# Designing an antibody against SufE: charge and packing on an acidic surface

How should a binder cover a surface where greasy side chains lie among carboxylates? Nonpolar groups gain from leaving water, whereas charged groups pay for it unless they find a partner. Our site poses this problem on SufE, a protein of the SUF iron-sulfur cluster assembly system, here from the Terrabacteria group. Every structure and outcome below is a prediction, and none is a measurement.

Target sequence: MDLKTLYREVIMDHYKYPKHKGLLNDETYLTVQLNNPTCGDDLIVQLLVENGVIKDLRQQGKGCSICCASASVAASTLIGLTIDKALETILEFYEMIKGEPFDQQLMDGDVLAFQSVHQFPARIKCATLAWKAYEKGLLPLKGDTHHG

Starting antibody Fv: VH: DVQLQESGPSLVKPSQTLSLTCSVTGDIDDDSKWSWIRKFPGNRLEYMGYVYKYGYARYNPSLKSRISITRDTSKNQYYLDLNSVTTEDTATYYCANNGDEYWGQGTLVTVSA VL: DIVLTQSPATLSVTPGNSVSLSCRASQSVENYLHWYQQKSHESPRLLIKFADTRASGIPSRFSGSGSGTDFTLSINSVETEDFGMYFCQQRSALSTTFGGGTKLEIK

Binder residues carry the label HC (heavy chain) or LC (light chain), and unlabelled residues belong to the target. Numbering is sequential along each chain and follows no antibody scheme.

The site has a helical part, where L91, Y94 and L139 lie among E88, E92, E95 and E135, and a loop running from G99 to D103. At the start, the heavy chain mainly covers the helices, while the light chain meets the loop and H118. Each trial mutates the best design so far and is compared with it.

## Trial 1: HC K53R, LC S92A and LC L94F

We begin with K to R at HC position 53, S to A at LC position 92 and L to F at LC position 94. The predicted effect on binding is an impairment, so the starting design stays.

In CDR-H2, HC R53 keeps the lysine's contact with L91 and salt bridge to E135, and also reaches Y94. In CDR-L3, LC A92 loses a faint touch on P101, and LC F94 meets only P101, where leucine also covered F102 and D103. That reduced coverage may be the cost, but this trial cannot separate the mutations.

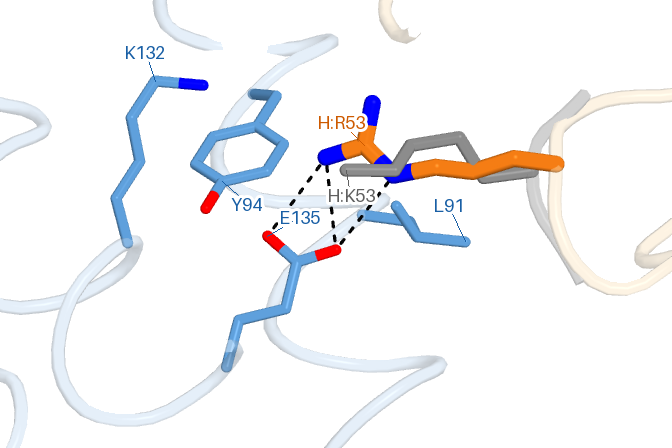
HC K53R beside target L91, Y94 and E135, with the old side chain gray, the new one orange and target residues blue. Throughout, dashed lines are the polar contacts of just the one model drawn; the discussion ignores those that don't recur across predictions.

## Trial 2: HC Y56K

With Y to K at HC position 56, predicted binding is improved, and the mutation is carried forward.

This CDR-H2 tyrosine lies against E88 and L91 and hydrogen-bonds to the backbone of D84. Lysine retains only E88, but now forms a salt bridge with it. Complementing the acidic surface seems to be worth more than the ring's broader contact.

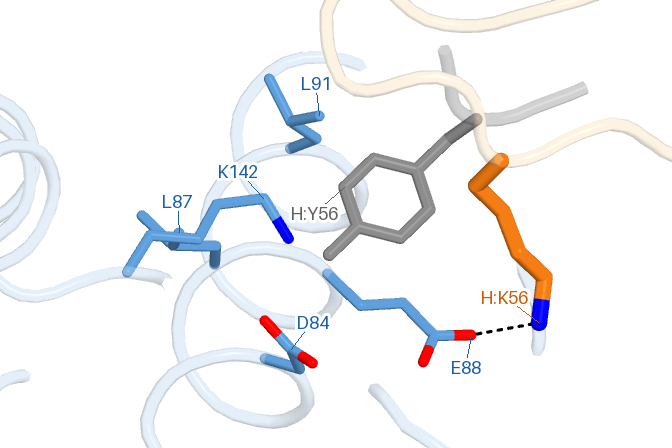
HC Y56K near target D84, E88 and L91.

## Trial 3: HC N98Y

Modelled against the target, N to Y at HC position 98 gives a loss in affinity and is dropped.

The asparagine, in CDR-H3, has no lasting target contact. Tyrosine reaches E95, E100 and P101 and hydrogen-bonds to the P101 backbone. However, the CDR-H1 contacts rearrange, and HC D31 loses Y94 and its salt bridge to K132. The new contacts may not repay that disturbance.

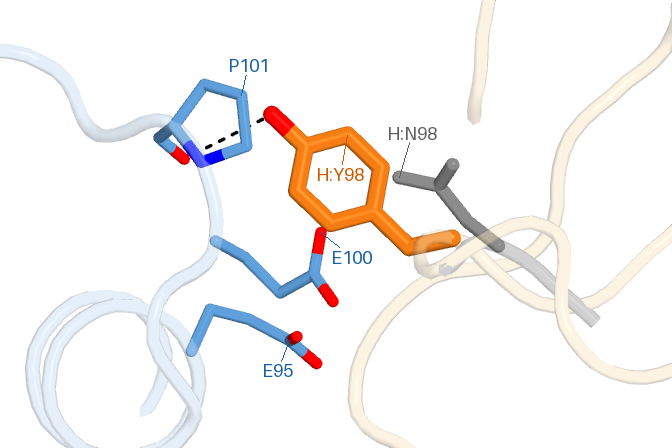
HC N98Y with target E95, E100 and P101.

## Trial 4: HC S32V, HC Y54F and LC R91F

Next come S to V at HC position 32, Y to F at HC position 54 and R to F at LC position 91. This variant is predicted to bind far more loosely and is set aside.

It has no reliable modelled placement, so we can only ask what is removed. HC S32 hydrogen-bonds to K98, HC Y54 hydrogen-bonds to E135, and LC R91 pairs with E100. None of the replacement side chains can do these jobs, though their separate costs are unknown.

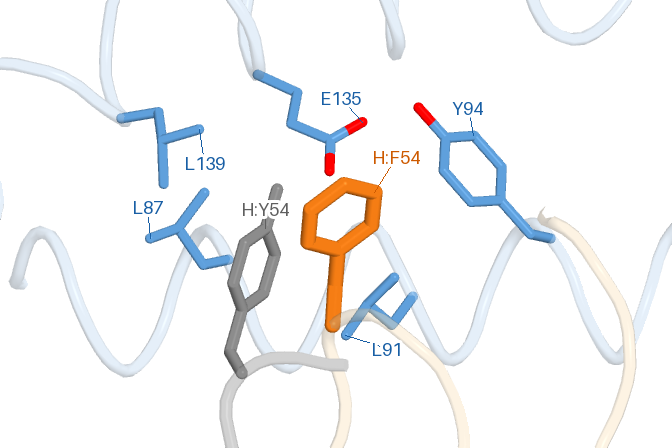
HC Y54F, laid onto the earlier design's pose, near target L87, L91, E135 and L139.

## Trial 5: HC Y52F

Changing Y to F at HC position 52 is predicted to favor complex formation, and the variant becomes the best design so far.

The CDR-H2 ring still rests against L91 and E95, while the hydrogen bond to E92 disappears with the hydroxyl. An interface hydrogen bond replaces bonds to water, and this one may not cover the cost of doing so.

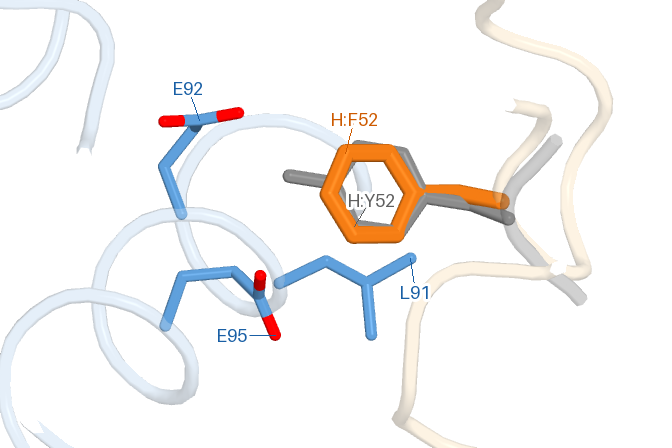
HC Y52F with target L91, E92 and E95.

## Trial 6: LC A93G

After A to G at LC position 93, the computed affinity is far lower, so alanine stays.

Alanine only grazes P101, and glycine grazes P101 and F102. The losses lie elsewhere: LC Y32 parts from H118, and LC L94 from P101. Glycine allows more backbone conformations, so it may loosen CDR-L3 and unsettle its neighbours.

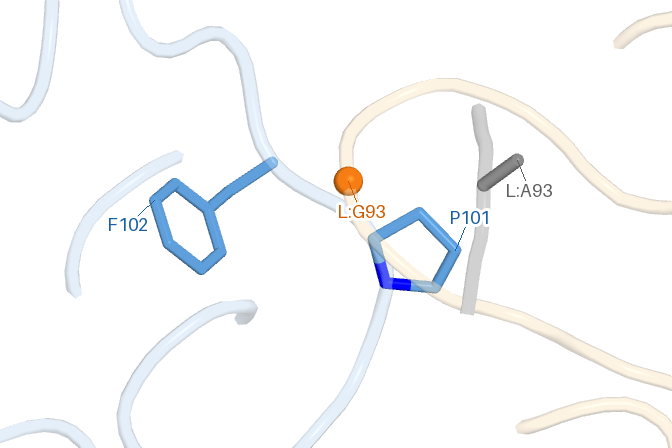
LC A93G near target P101 and F102.

## Trial 7: HC Y54W, LC Y32H and LC R91Y

Here we combine Y to W at HC position 54, Y to H at LC position 32 and R to Y at LC position 91. The prediction is a severe impairment, and none is retained.

HC Y54 fits against L87, L91, E135 and L139, LC Y32 against G99 and H118, and LC R91 pairs with E100. The mutations reshape both rings and remove the positive charge. With no dependable model of the complex, we cannot say which matters most.

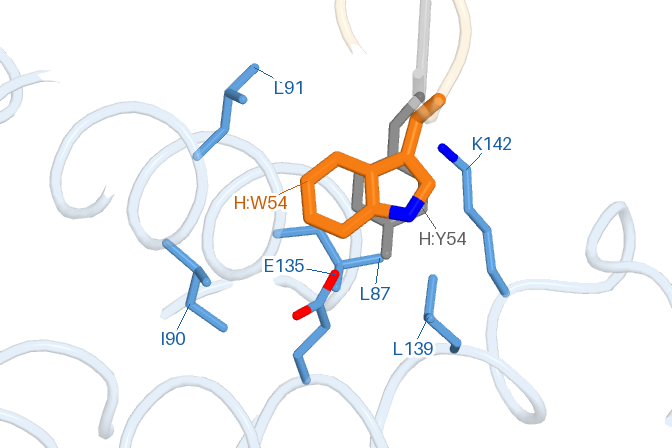
HC Y54W among target L87, L91, E135 and L139.

## Trial 8: HC K56R, LC A55L and LC S92Y

With K to R at HC position 56, A to L at LC position 55 and S to Y at LC position 92, modelled binding is improved. All three are carried forward.

In the best design so far, HC K56 touches E88 but now takes D103 as its salt-bridge partner. Arginine keeps E88 and pairs with E92, and its broad guanidinium group may suit these clustered carboxylates. LC position 55, in CDR-L2, has no persistent target contact before or after, and LC Y92 merely brushes P101, as serine does. Arginine is the most visible explanation, but its contribution is not isolated.

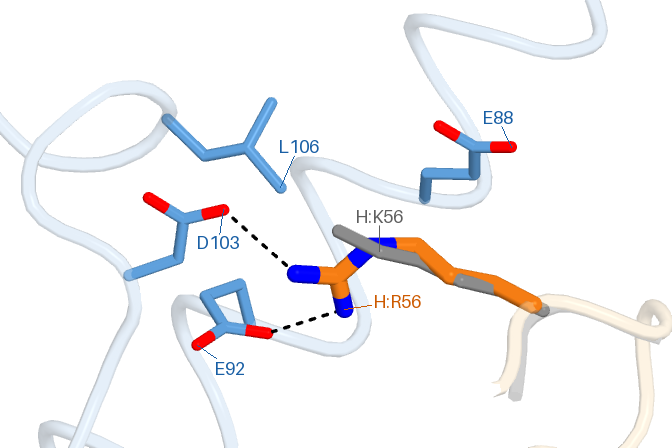
HC K56R with target E88, E92 and D103.

## Trial 9: HC F52A

The variant with F to A at HC position 52 shows a large predicted loss in affinity and is discarded.

Alanine cannot reach L91 or E95. HC R56 shifts from E88 to L91, and HC S32 loses its bond to K98. Read alongside trial 5, this suggests that the hydroxyl is dispensable but the ring's bulk is important.

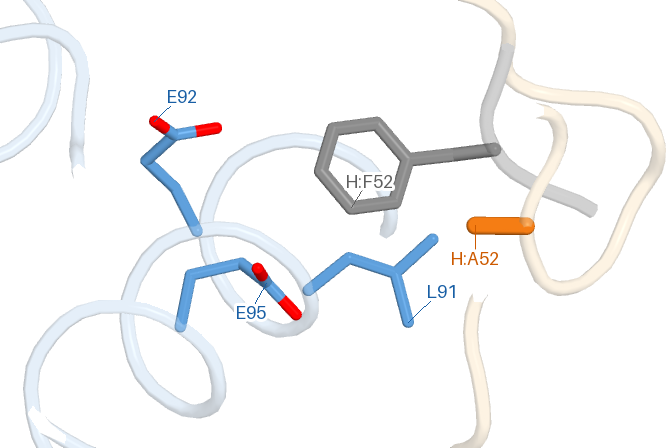
HC F52A near target L91, E92 and E95.

## Trial 10: LC F50V

Consider F to V at LC position 50, which is predicted to bind much more loosely. Phenylalanine stays.

The CDR-L2 ring lies against G99 and H118, whereas valine only just reaches H118. Some heavy-chain contacts also slip, including HC Y54 against E135. Because glycine has no side chain, a flat ring can lie close to its backbone, a fit that short, branched valine probably cannot reproduce.

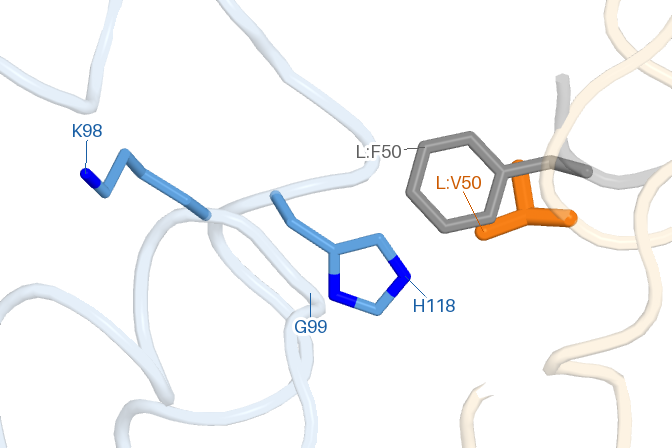
LC F50V near target G99 and H118.

## Trial 11: LC R91K

Changing R to K at LC position 91 leaves predicted complex formation about the same, so arginine is retained.

Both CDR-L3 side chains contact P101 and form a salt bridge with E100, although HC D31 loses touch with L91 in the variant. Either long, positive side chain appears adequate here.

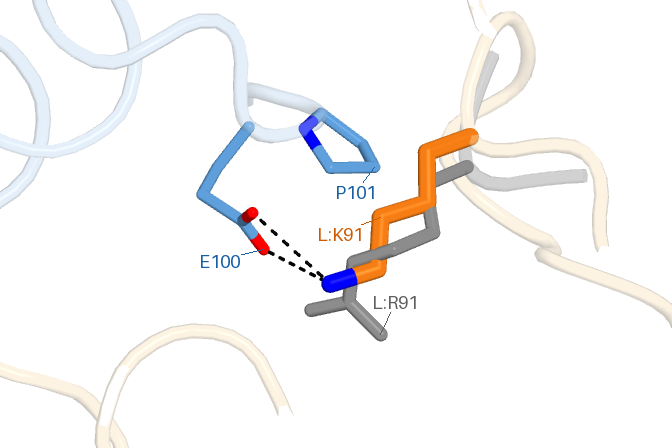
LC R91K with target E100 and P101.

## Trial 12: HC S32M

With S to M at HC position 32, the expected affinity is lower, and the mutation is dropped.

Methionine trades serine's hydrogen bond to K98 for contact with L91 and Y94. Its CDR-H1 neighbour HC D31 loses those same residues, along with its salt bridge to K132. The larger side chain seems to displace a useful neighbour.

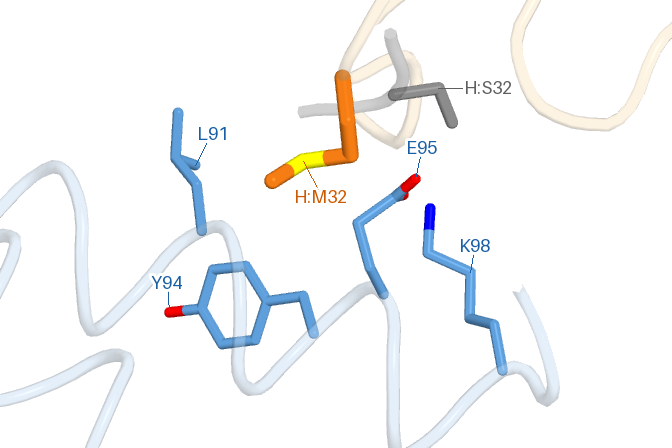
HC S32M with target L91, Y94 and K98.

## Trial 13: HC F52L, HC Y54T and LC R91P

Now take F to L at HC position 52, Y to T at HC position 54 and R to P at LC position 91. The computed result is a severe impairment, so the design is unchanged.

No trustworthy binding geometry emerges. The HC mutations remove both rings from around L91, while proline removes the charge facing E100 and constrains the CDR-L3 backbone. Any of these could contribute.

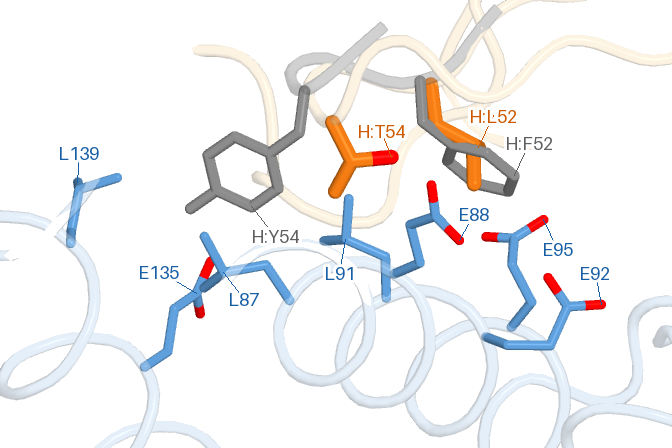
HC Y54T and HC F52L, laid onto the earlier design's pose, near target L91, E95, E135 and L139.

## Trial 14: HC R56Y, LC R91K and LC L94F

With R to Y at HC position 56, R to K at LC position 91 and L to F at LC position 94, predicted binding is impaired. The set is not kept.

HC Y56 spreads over D84, L87, E88 and L91 and hydrogen-bonds to D84, but gives up the salt bridge to E92. LC K91 still pairs with E100, while LC F94 keeps F102 and D103 and loses P101. Since LC K91 alone makes little difference, suspicion falls on the other two.

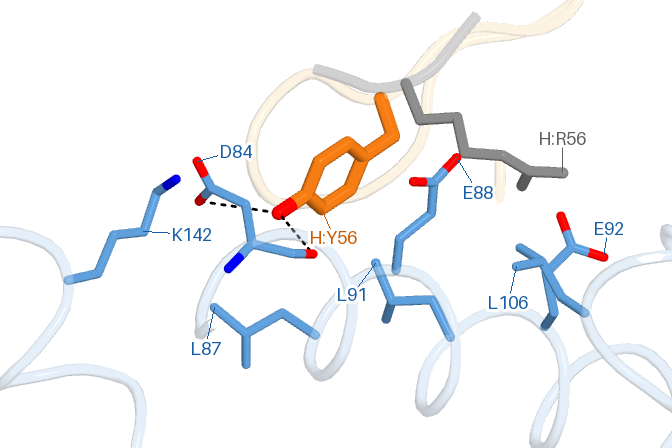
HC R56Y with target D84, L87, E88, L91 and E92.

## Trial 15: HC D31Y

Modelling D to Y at HC position 31 gives a loss in affinity, so aspartate stays.

Aspartate contacts L91 and Y94 and pairs with K132, but lies near the like charge of E135. Tyrosine removes that repulsion, keeps Y94 and hydrogen-bonds to K132. Its backbone bonds to K98, while HC S32 loses its own bond there. The K132 salt bridge may be worth the awkward neighbour.

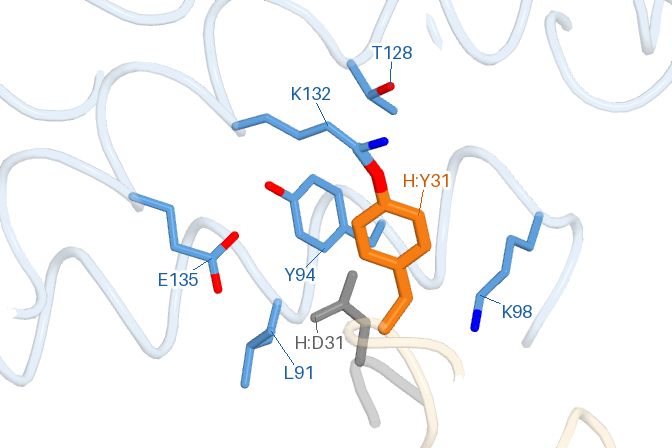
HC D31Y with target Y94, K98, K132 and E135.

## Trial 16: LC L94F

On its own, L to F at LC position 94 is predicted to bind more loosely, and leucine is kept.

Leucine spans P101, F102 and D103. Phenylalanine loses D103, which instead pairs with HC R58, and HC S32 loses K98. The rigid ring seems to follow this loop less well. It may therefore contribute to the losses in trials 1 and 14, where its coverage is also incomplete.

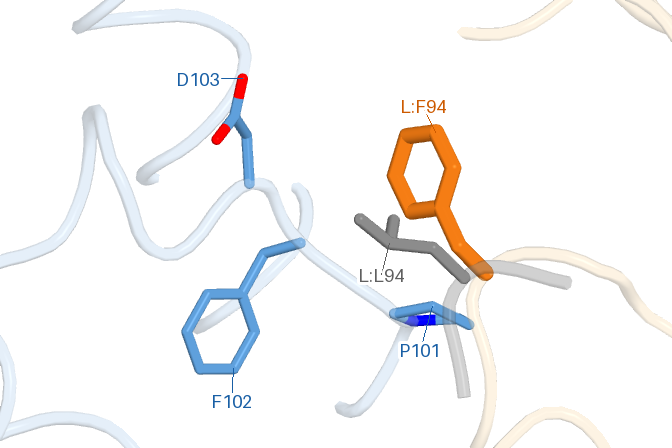
LC L94F with target P101, F102 and D103.

## Trial 17: HC D31S, LC F50V and LC L94I

Combining D to S at HC position 31, F to V at LC position 50 and L to I at LC position 94 is predicted to strongly disfavor complex formation. None is adopted.

The complex cannot be modelled with confidence. Serine removes the charge facing K132, valine removes the ring against G99 and H118, and isoleucine changes the branching beside the P101 loop. LC V50 is very costly alone, so we cannot tell what the others add.

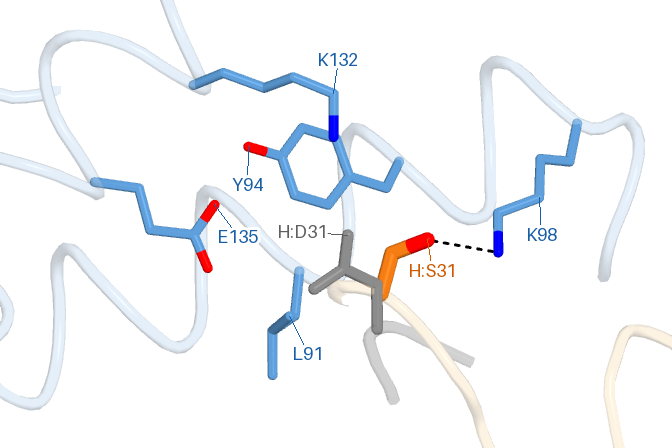
HC D31S near target Y94, K132 and E135.

## The final design

The best design overall comes from trial 8. It differs from the start by Y to F at HC position 52, Y to R at HC position 56, A to L at LC position 55 and S to Y at LC position 92. Its interface is modelled confidently, and its predicted binding is far better than the starting design's.

Final sequence: VH: DVQLQESGPSLVKPSQTLSLTCSVTGDIDDDSKWSWIRKFPGNRLEYMGYVFKYGRARYNPSLKSRISITRDTSKNQYYLDLNSVTTEDTATYYCANNGDEYWGQGTLVTVSA VL: DIVLTQSPATLSVTPGNSVSLSCRASQSVENYLHWYQQKSHESPRLLIKFADTRLSGIPSRFSGSGSGTDFTLSINSVETEDFGMYFCQQRYALSTTFGGGTKLEIK

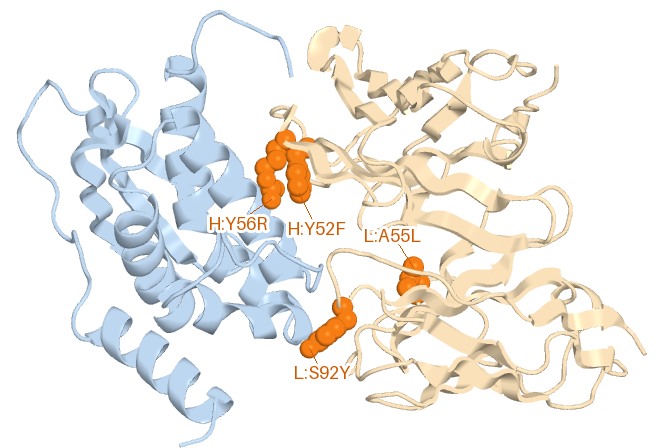
The whole final complex, with the target pale blue, the binder pale orange and side chains that differ from the start as orange spheres.

## What this target wants from a binder

The predictions favor rings over the nonpolar patches, with complementary charges around them. Phenylalanine suits HC position 52 against L91, and LC position 50 against G99 and H118. Leucine at LC position 94 follows the P101 loop. HC Y54 and LC Y32 also carry the modelled interface, though neither is mutated alone.

For the acidic residues, the predictions favor lysine or arginine at HC position 56, near E88 and E92, and at LC position 91, facing E100. HC K33 pairs with E95 and E100, and HC K53 with E135, but their individual worth is untested. Near K132 and K98, the preference is for aspartate at HC position 31 and a small, polar serine at HC position 32.

The predictions argue against shrinking the rings at HC position 52 or LC position 50, and against glycine at LC position 93. They also disfavor the bulkier residues tried at HC positions 31, 32 and 98 and LC position 94, where the larger side chain comes with a loss of existing contacts.